# Side-chain swaps in a minibinder against RQC P-site tRNA stabilizing factor

The target is RQC P-site tRNA stabilizing factor.

Target sequence: MRLDKYLKVSRIIKRRPVAKEVADKGRIKVNGVLAKSSTDLKINDQVEIRFGNKILTVRVLEMKDSTKKEDATKMYDIIKETRVESNEEA

Starting binder sequence: QSGEERKALAEFILKLLETDPKRGIAAGRAFLKAWNQAPAEPDPDLEHDLIVLRSRIFKAIERLEQ

Modelled complex:
Amino acid sequence: MRLDKYLKVSRIIKRRPVAKEVADKGRIKVNGVLAKSSTDLKINDQVEIRFGNKILTVRVLEMKDSTKKEDATKMYDIIKETRVESNEEA
Amino acid sequence: QSGEERKALAEFILKLLETDPKRGIAAGRAFLKAWNQAPAEPDPDLEHDLIVLRSRIFKAIERLEQ
Repeated sequence: MRLDKYLKVSRIIKRRPVAKEVADKGRIKVNGVLAKSSTDLKINDQVEIRFGNKILTVRVLEMKDSTKKEDATKMYDIIKETRVESNEEA
Repeated sequence: QSGEERKALAEFILKLLETDPKRGIAAGRAFLKAWNQAPAEPDPDLEHDLIVLRSRIFKAIERLEQ
């Protein structure tokens, strides 16, 4: 499943164009490697997503396209929450 | 509602799930149902916190309903 679609279906990022922009701005790593919106995900991949000064790391558990909105959280497990202490120059 | 109000609500729901499970489940389900319709918070740090709290609410409900 494409990274941008996965983020939208799992409701981590509510809109696919936003997920594409976040990835293409270099804010997402998959297994420690900088990812693109088109990056293909596998079960058990580790996805790091930067939200400002915080980094959310999830493990991919499921990739079902038909997951209910309230069940979308089943698609991943939050394995790490990291704070970036100071903003570097953008 | 402001993003800080949404965060405070989610934190309250997590406490409610521990102290009054029936009301907590009802409130938690309403929060989860509304998630997709609410816009992403402009403050990305706040959006991160809300994503974490959503996951915690979902897992607490799932545990209580087993």

All structures and binding effects described here are predicted by computation, and none has been measured in a laboratory.

## Helix 3 and the surface around target Phe51

The first mutant has serine in place of Ala38, glutamate in place of Asp45 and phenylalanine in place of His48. The predicted effect is strongly positive, and it becomes the incumbent, the best design so far and the basis for further swaps. On binder helix 3, Phe48 keeps the histidine's contacts with target Phe51, Lys54, Leu56 and Glu81 and adds Ile55. Glu45 still hydrogen-bonds to the backbone of target Asn53, but also lies against Lys54 and forms a salt bridge with Arg83. Loop residue 38 keeps its backbone bond to target Lys14. A more hydrophobic ring and a longer acid may both contribute.

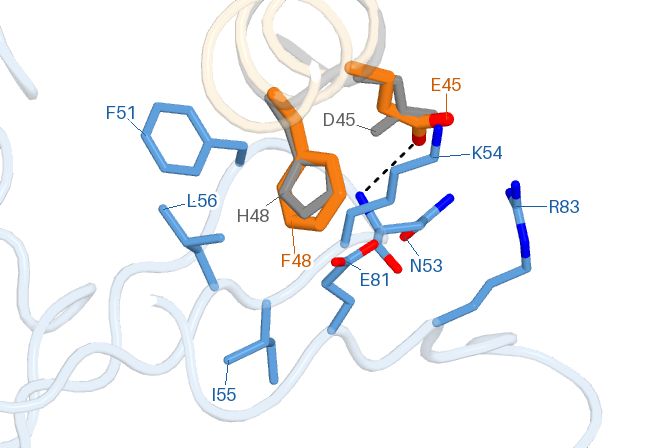
Phenylalanine in place of His48 and glutamate in place of Asp45 near target Phe51, Lys54 and Arg83, with old side chains gray, new ones orange and target residues blue. Dashes in these pictures mark polar contacts in a single prediction; a bond that most other predictions lack is treated as absent in the text.

Leucine in place of Glu47, lysine in place of Phe48 and serine in place of Val52 are together predicted to be very damaging. The mutant cannot be placed reliably on the target, so its contacts are unknown. Plausibly, a charged lysine suits the surface at target Phe51 and Leu56 poorly.

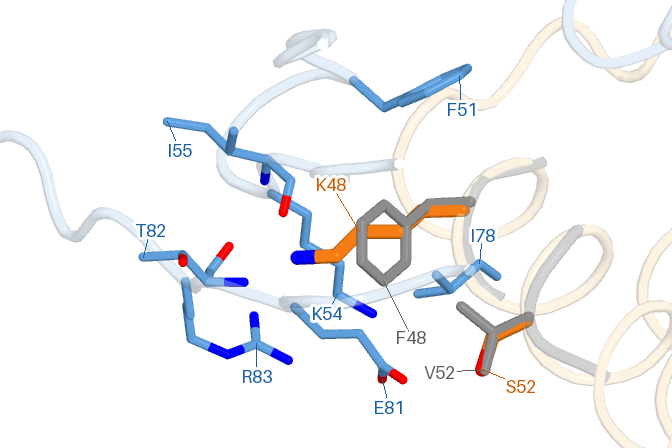
Lysine in place of Phe48 and serine in place of Val52, overlaid on the incumbent's pose near target Phe51, Lys54 and Glu81.

## Contacts around target Arg11 and Lys14

With glutamate in place of Asn36, threonine in place of Ala40 and phenylalanine in place of Glu47, predicted affinity falls sharply. On helix 2, Glu36 gains a salt bridge to target Arg11 but loses the asparagine's hydrogen bonds to Arg11 and the Lys69 backbone. Binder Trp35 also loses its bond to the Arg11 backbone. Thr40 stays peripheral, and Phe47 rests against target Phe51. The new contacts apparently do not make up for the lost ones.

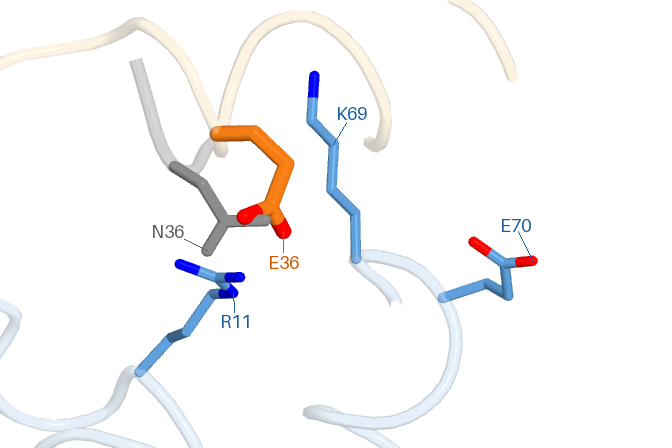
Glutamate in place of Asn36, beside target Arg11, Lys69 and Glu70.

A mutant with isoleucine in place of Pro44 and leucine in place of Arg54 is expected to be a weaker binder. On helix 3, Arg54 hydrogen-bonds to target Thr73, Tyr76 and the Ser10 backbone, whereas the nonpolar leucine only lies against Thr73. Ile44 keeps target Phe51 but loses Gly52. The missing polar bonds are a likely cost, although contacts also shift elsewhere.

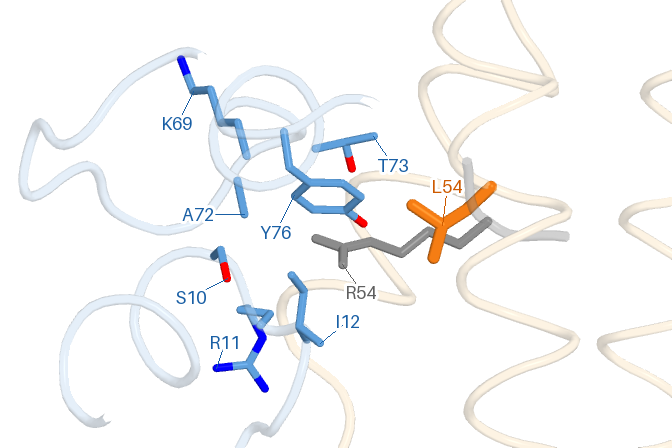
Leucine in place of Arg54, among target Ser10, Thr73 and Tyr76.

Phenylalanine in place of Trp35, with aspartate in place of Glu41, is predicted to be helpful, and both swaps are carried forward. Phe35 retains the packing and backbone hydrogen bond with target Lys14. The tryptophan's bond to the backbone of target Arg11 disappears, as does a bond from binder Asn36 to that arginine. Loop residue 41 has no lasting contact in either form, so the contacts do not explain the gain.

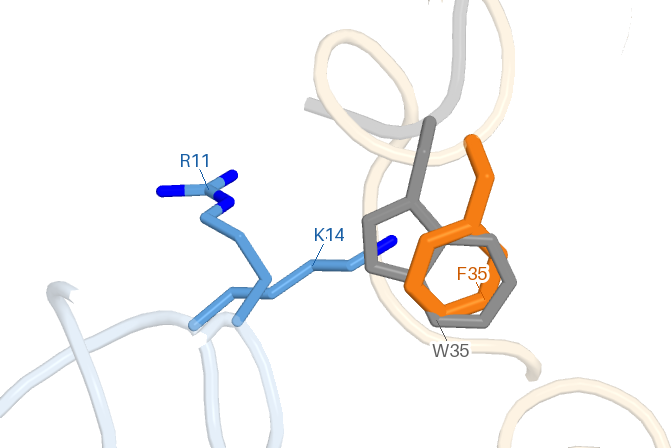
Phenylalanine in place of Trp35, beside target Arg11 and Lys14.

## The binder loop and its flanking helices

For tyrosine in place of Pro39 and glycine in place of Glu45, the predicted effect is strongly negative. Tyr39 settles against target Lys14, but Gly45 gives up the hold on target Asn53 and only grazes Lys54. Binder Phe35 and Arg54 lose hydrogen bonds to target Lys14 and Ser10, respectively. Glycine lacks a side chain and may also loosen the start of helix 3.

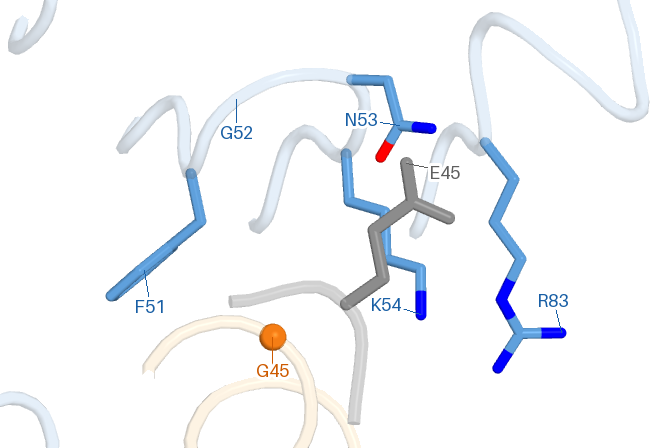
Glycine in place of Glu45, near target Asn53, Lys54 and Arg83.

The next mutant combines leucine in place of Phe35, arginine in place of Pro44 and histidine in place of Glu45, and is expected to be a much weaker binder. No dependable bound arrangement emerges. The replaced residues contact target Lys14 and the stretch from Phe51 to Lys54, so disturbing both areas at once may be the cause.

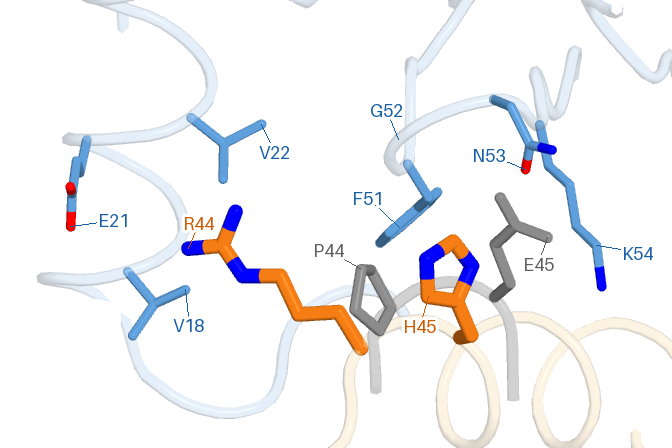
Histidine in place of Glu45 and arginine in place of Pro44, with target Val18, Glu21, Phe51 and Asn53.

Leucine in place of Ala27 and aspartate in place of Asn36 are jointly predicted to be harmful. Position 27 makes no sustained contact before or after. Asp36 still lies against target Arg11, but its backbone no longer hydrogen-bonds to it, which may account for the decline.

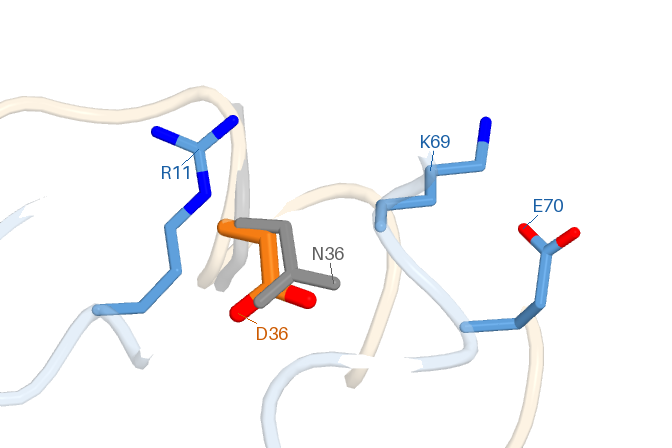
Aspartate in place of Asn36, beside target Arg11, Lys69 and Glu70.

With aspartate in place of Gln37 as the only swap, predicted affinity rises, and this mutant becomes the incumbent. The glutamine, on helix 2, has no regular partner, whereas Asp37 forms a salt bridge with target Lys69. The gain belongs to this swap, probably through charge pairing at the edge of the interface.

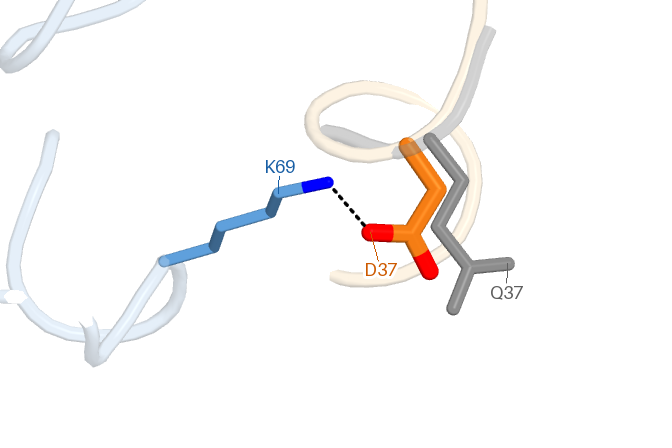
Aspartate in place of Gln37, next to target Lys69.

## The binding faces of helices 2 and 3

Tyrosine in place of Glu45, with methionine in place of Phe48, is predicted to be very harmful. Tyr45 loses the glutamate's contacts with target Asn53 and Lys54. Met48 reaches target Phe51, Lys54 and Leu56 but no longer Ile55 or Glu81, suggesting that a flexible chain covers this surface less well than a ring.

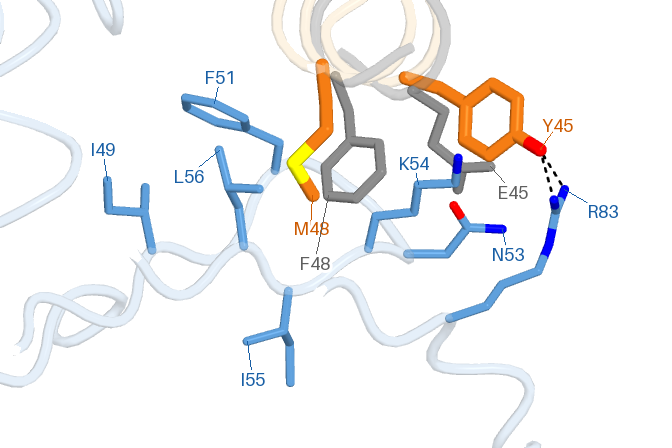
Methionine in place of Phe48 and tyrosine in place of Glu45, near target Phe51, Asn53, Lys54 and Leu56.

The predicted effect of lysine in place of Glu11 and isoleucine in place of Leu32 is positive, and both join the incumbent. Position 11, on helix 1, has no persistent target contact with either side chain. Ile32, on helix 2, adds only a glancing touch on target Thr73. The contacts offer no clear reason for the improvement.

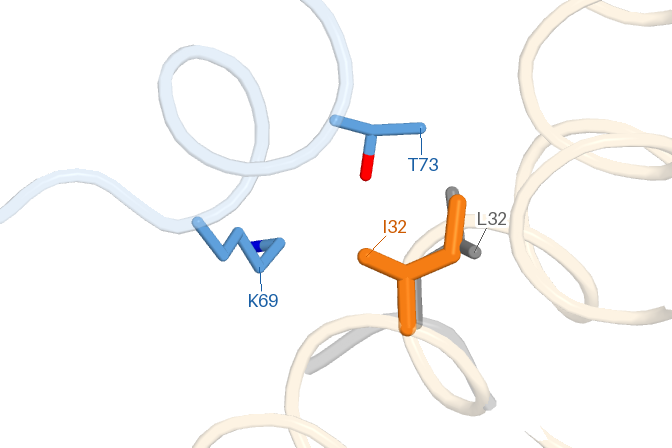
Isoleucine in place of Leu32, near target Lys69 and Thr73.

Tryptophan in place of Phe35 and histidine in place of Phe48 restore two starting residues, and predicted affinity falls steeply. Trp35 adds packing against target Arg11, while His48 loses target Ile55 and Glu81. Polar links from binder Asn36, Glu47 and Ser55 to target Arg11, Lys14 and Tyr76, respectively, also vanish. This agrees with the earlier mutants that introduced the phenylalanines, without showing which matters more.

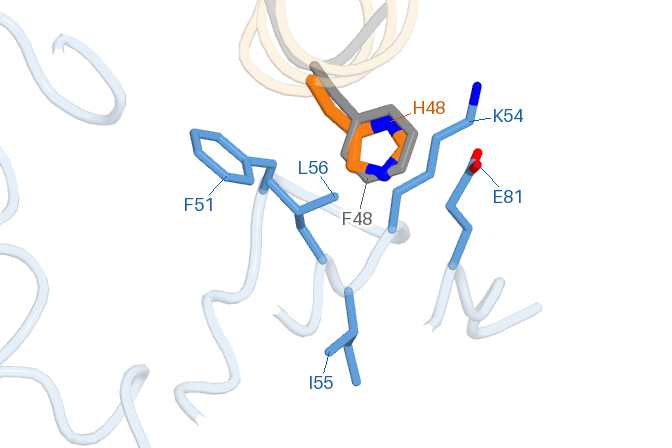
Histidine in place of Phe48, near target Phe51, Ile55, Leu56 and Glu81.

Methionine in place of Pro39, with aspartate in place of Glu45, is predicted to be highly damaging. Met39, like the proline, only brushes target Lys14. Asp45 keeps the bond to the backbone of target Asn53, but loses the packing against Asn53 and Lys54 and the salt bridge to Arg83. Since the charge is unchanged, shorter reach is a likely explanation.

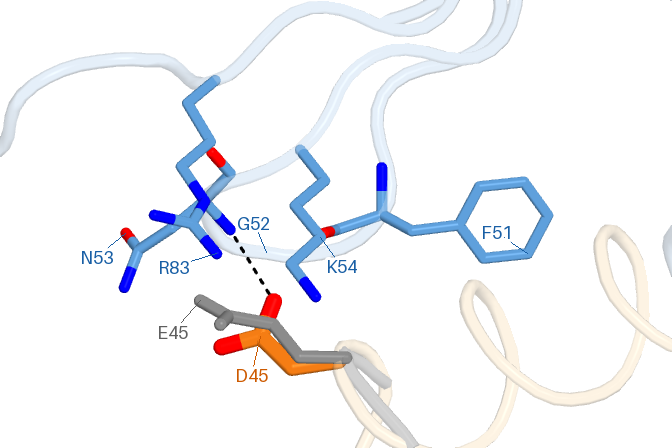
Aspartate in place of Glu45, near target Asn53, Lys54 and Arg83.

A mutant carrying aspartate in place of Asn36 and threonine in place of Ile51 is expected to be a far weaker binder. Its position on the target is uncertain. In the incumbent, Asn36 engages target Arg11 and Lys69, and Ile51 sits against target Ile12 and Phe51. The earlier Asp36 mutant suffers less, hinting that a small polar threonine fits that hydrophobic spot badly, although the two mutants differ elsewhere too.

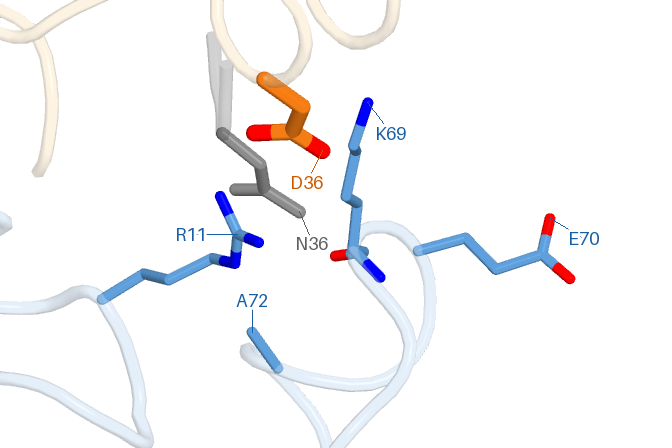
Aspartate in place of Asn36, with target Arg11, Lys69, Glu70 and Ala72.

## Helix 3 along the target's strands and loops

With leucine in place of Phe48 and leucine in place of Lys59, the predicted effect is negative. Leu48 touches the same target residues as the phenylalanine, but Leu59 cannot keep the salt bridge to target Asp77. Binder Asp49 also comes close to the like-charged target Glu81, and binder Arg54 loses its bond to target Ser10. The cost may therefore lie in polar contacts as much as in the missing ring.

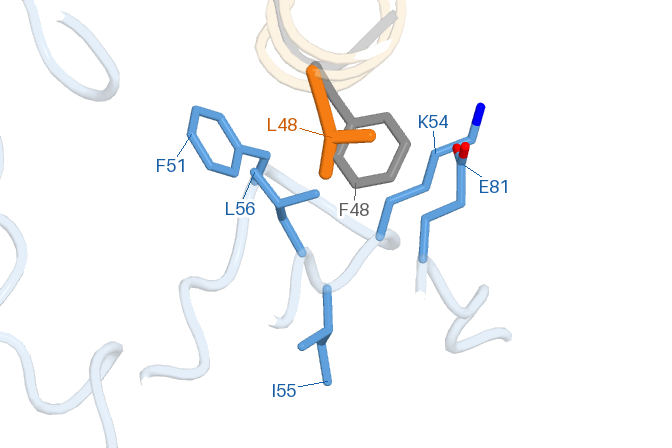
Leucine in place of Phe48, near target Phe51, Lys54, Ile55 and Leu56.

Next come methionine in place of Glu45 and arginine in place of Glu47, and predicted affinity falls greatly. Met45 lies along target Gly52, Asn53 and Lys54, without the Asn53 hydrogen bond or the Arg83 salt bridge. Arg47 trades a salt bridge with target Lys14 for contact with Phe51. Packing alone seems a poor substitute for acids that face basic partners.

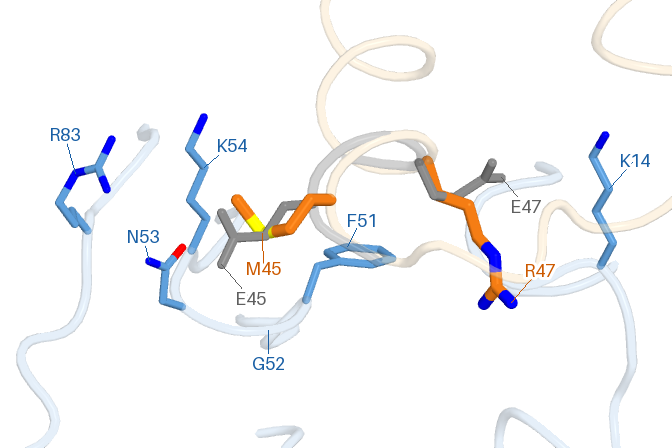
Methionine in place of Glu45 and arginine in place of Glu47, near target Lys14, Phe51, Asn53 and Arg83.

Glutamate in place of Arg29 and glycine in place of Phe48 are together predicted to be severely damaging. Position 29 has no regular target contact either way, and Gly48 scarcely meets the surface that the ring covered. Binder Ile51 and Val52 now reach target Leu56, while binder Phe35 and Asn36 lose their bonds to target Lys14 and Arg11. The binder may be shifting toward the vacated space at the expense of helix 2.

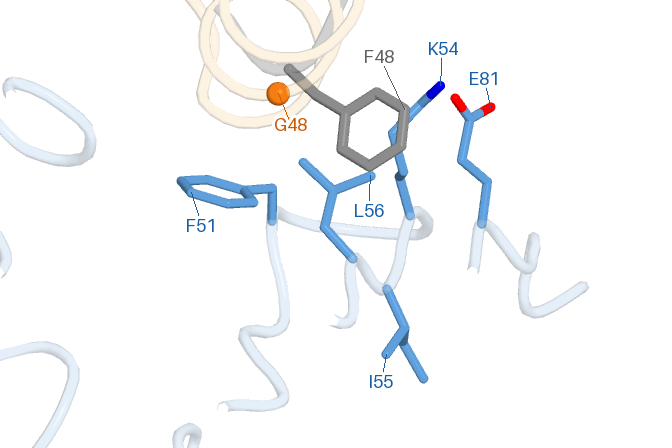
Glycine in place of Phe48, near target Phe51, Lys54 and Leu56.

Aspartate in place of Pro39, with aspartate in place of Glu45, is predicted to be harmful. Asp45 again keeps only its bond to the backbone of target Asn53, while Asp39 gains a salt bridge to target Arg15. The setback is smaller than with Met39 and Asp45 on the same incumbent, so the new charge pair may partly compensate.

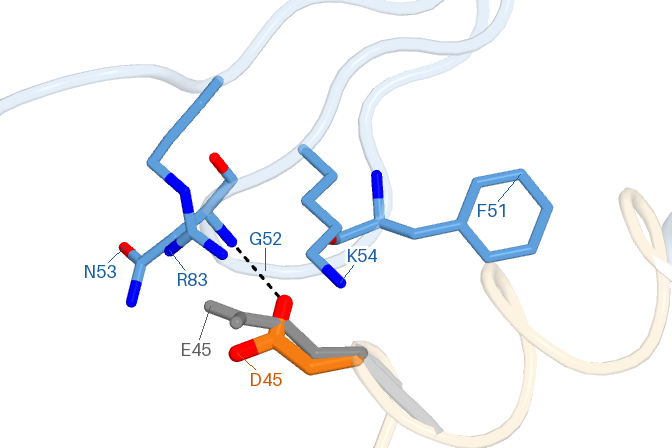
Aspartate in place of Glu45, with target Phe51, Asn53, Lys54 and Arg83.

## The whole interface

The best design overall is the incumbent formed when Lys11 and Ile32 are added, and it is expected to be a much stronger binder than the start. It also carries Phe35, Asp37, Ser38, Asp41, Glu45 and Phe48.

Final binder sequence: QSGEERKALAKFILKLLETDPKRGIAAGRAFIKAFNDSPADPDPELEFDLIVLRSRIFKAIERLEQ

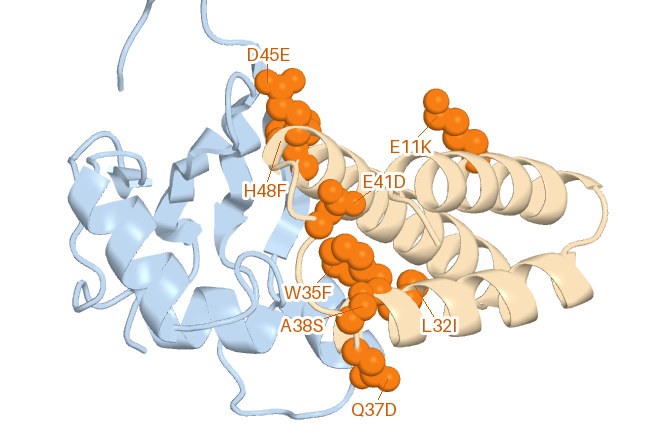
The final complex, with the target pale blue, the binder pale orange and side chains that differ from the start as orange spheres.

The predictions favor a hydrophobic center on binder helix 3, with phenylalanine at 48 against target Phe51, Ile55 and Leu56, and isoleucine at 51 against target Ile12 and Phe51. Binder Pro44, Val52 and Phe58 extend this packing. Around it, they favor matched polar groups: glutamate at 45 for target Asn53 and Arg83, glutamate at 47 for target Lys14, arginine at 54 for target Ser10 and Tyr76, and lysine at 59 for target Asp77. Binder Asp49 and Ser55, never varied, bond to target Lys54 and Tyr76.

On helix 2, the predictions favor phenylalanine at 35 against target Lys14 and a neutral asparagine at 36 between target Arg11 and Lys69. Aspartate at 37 is predicted to help, although its salt bridge to Lys69 is not among the final model's steady contacts.

Mutants that replace Phe48, shorten or neutralize Glu45, remove the acid at 47 or put one at 36 all fare worse in the predictions. Because those swaps come in combinations, these recurring patterns are a firmer guide to what to avoid than any single mutant.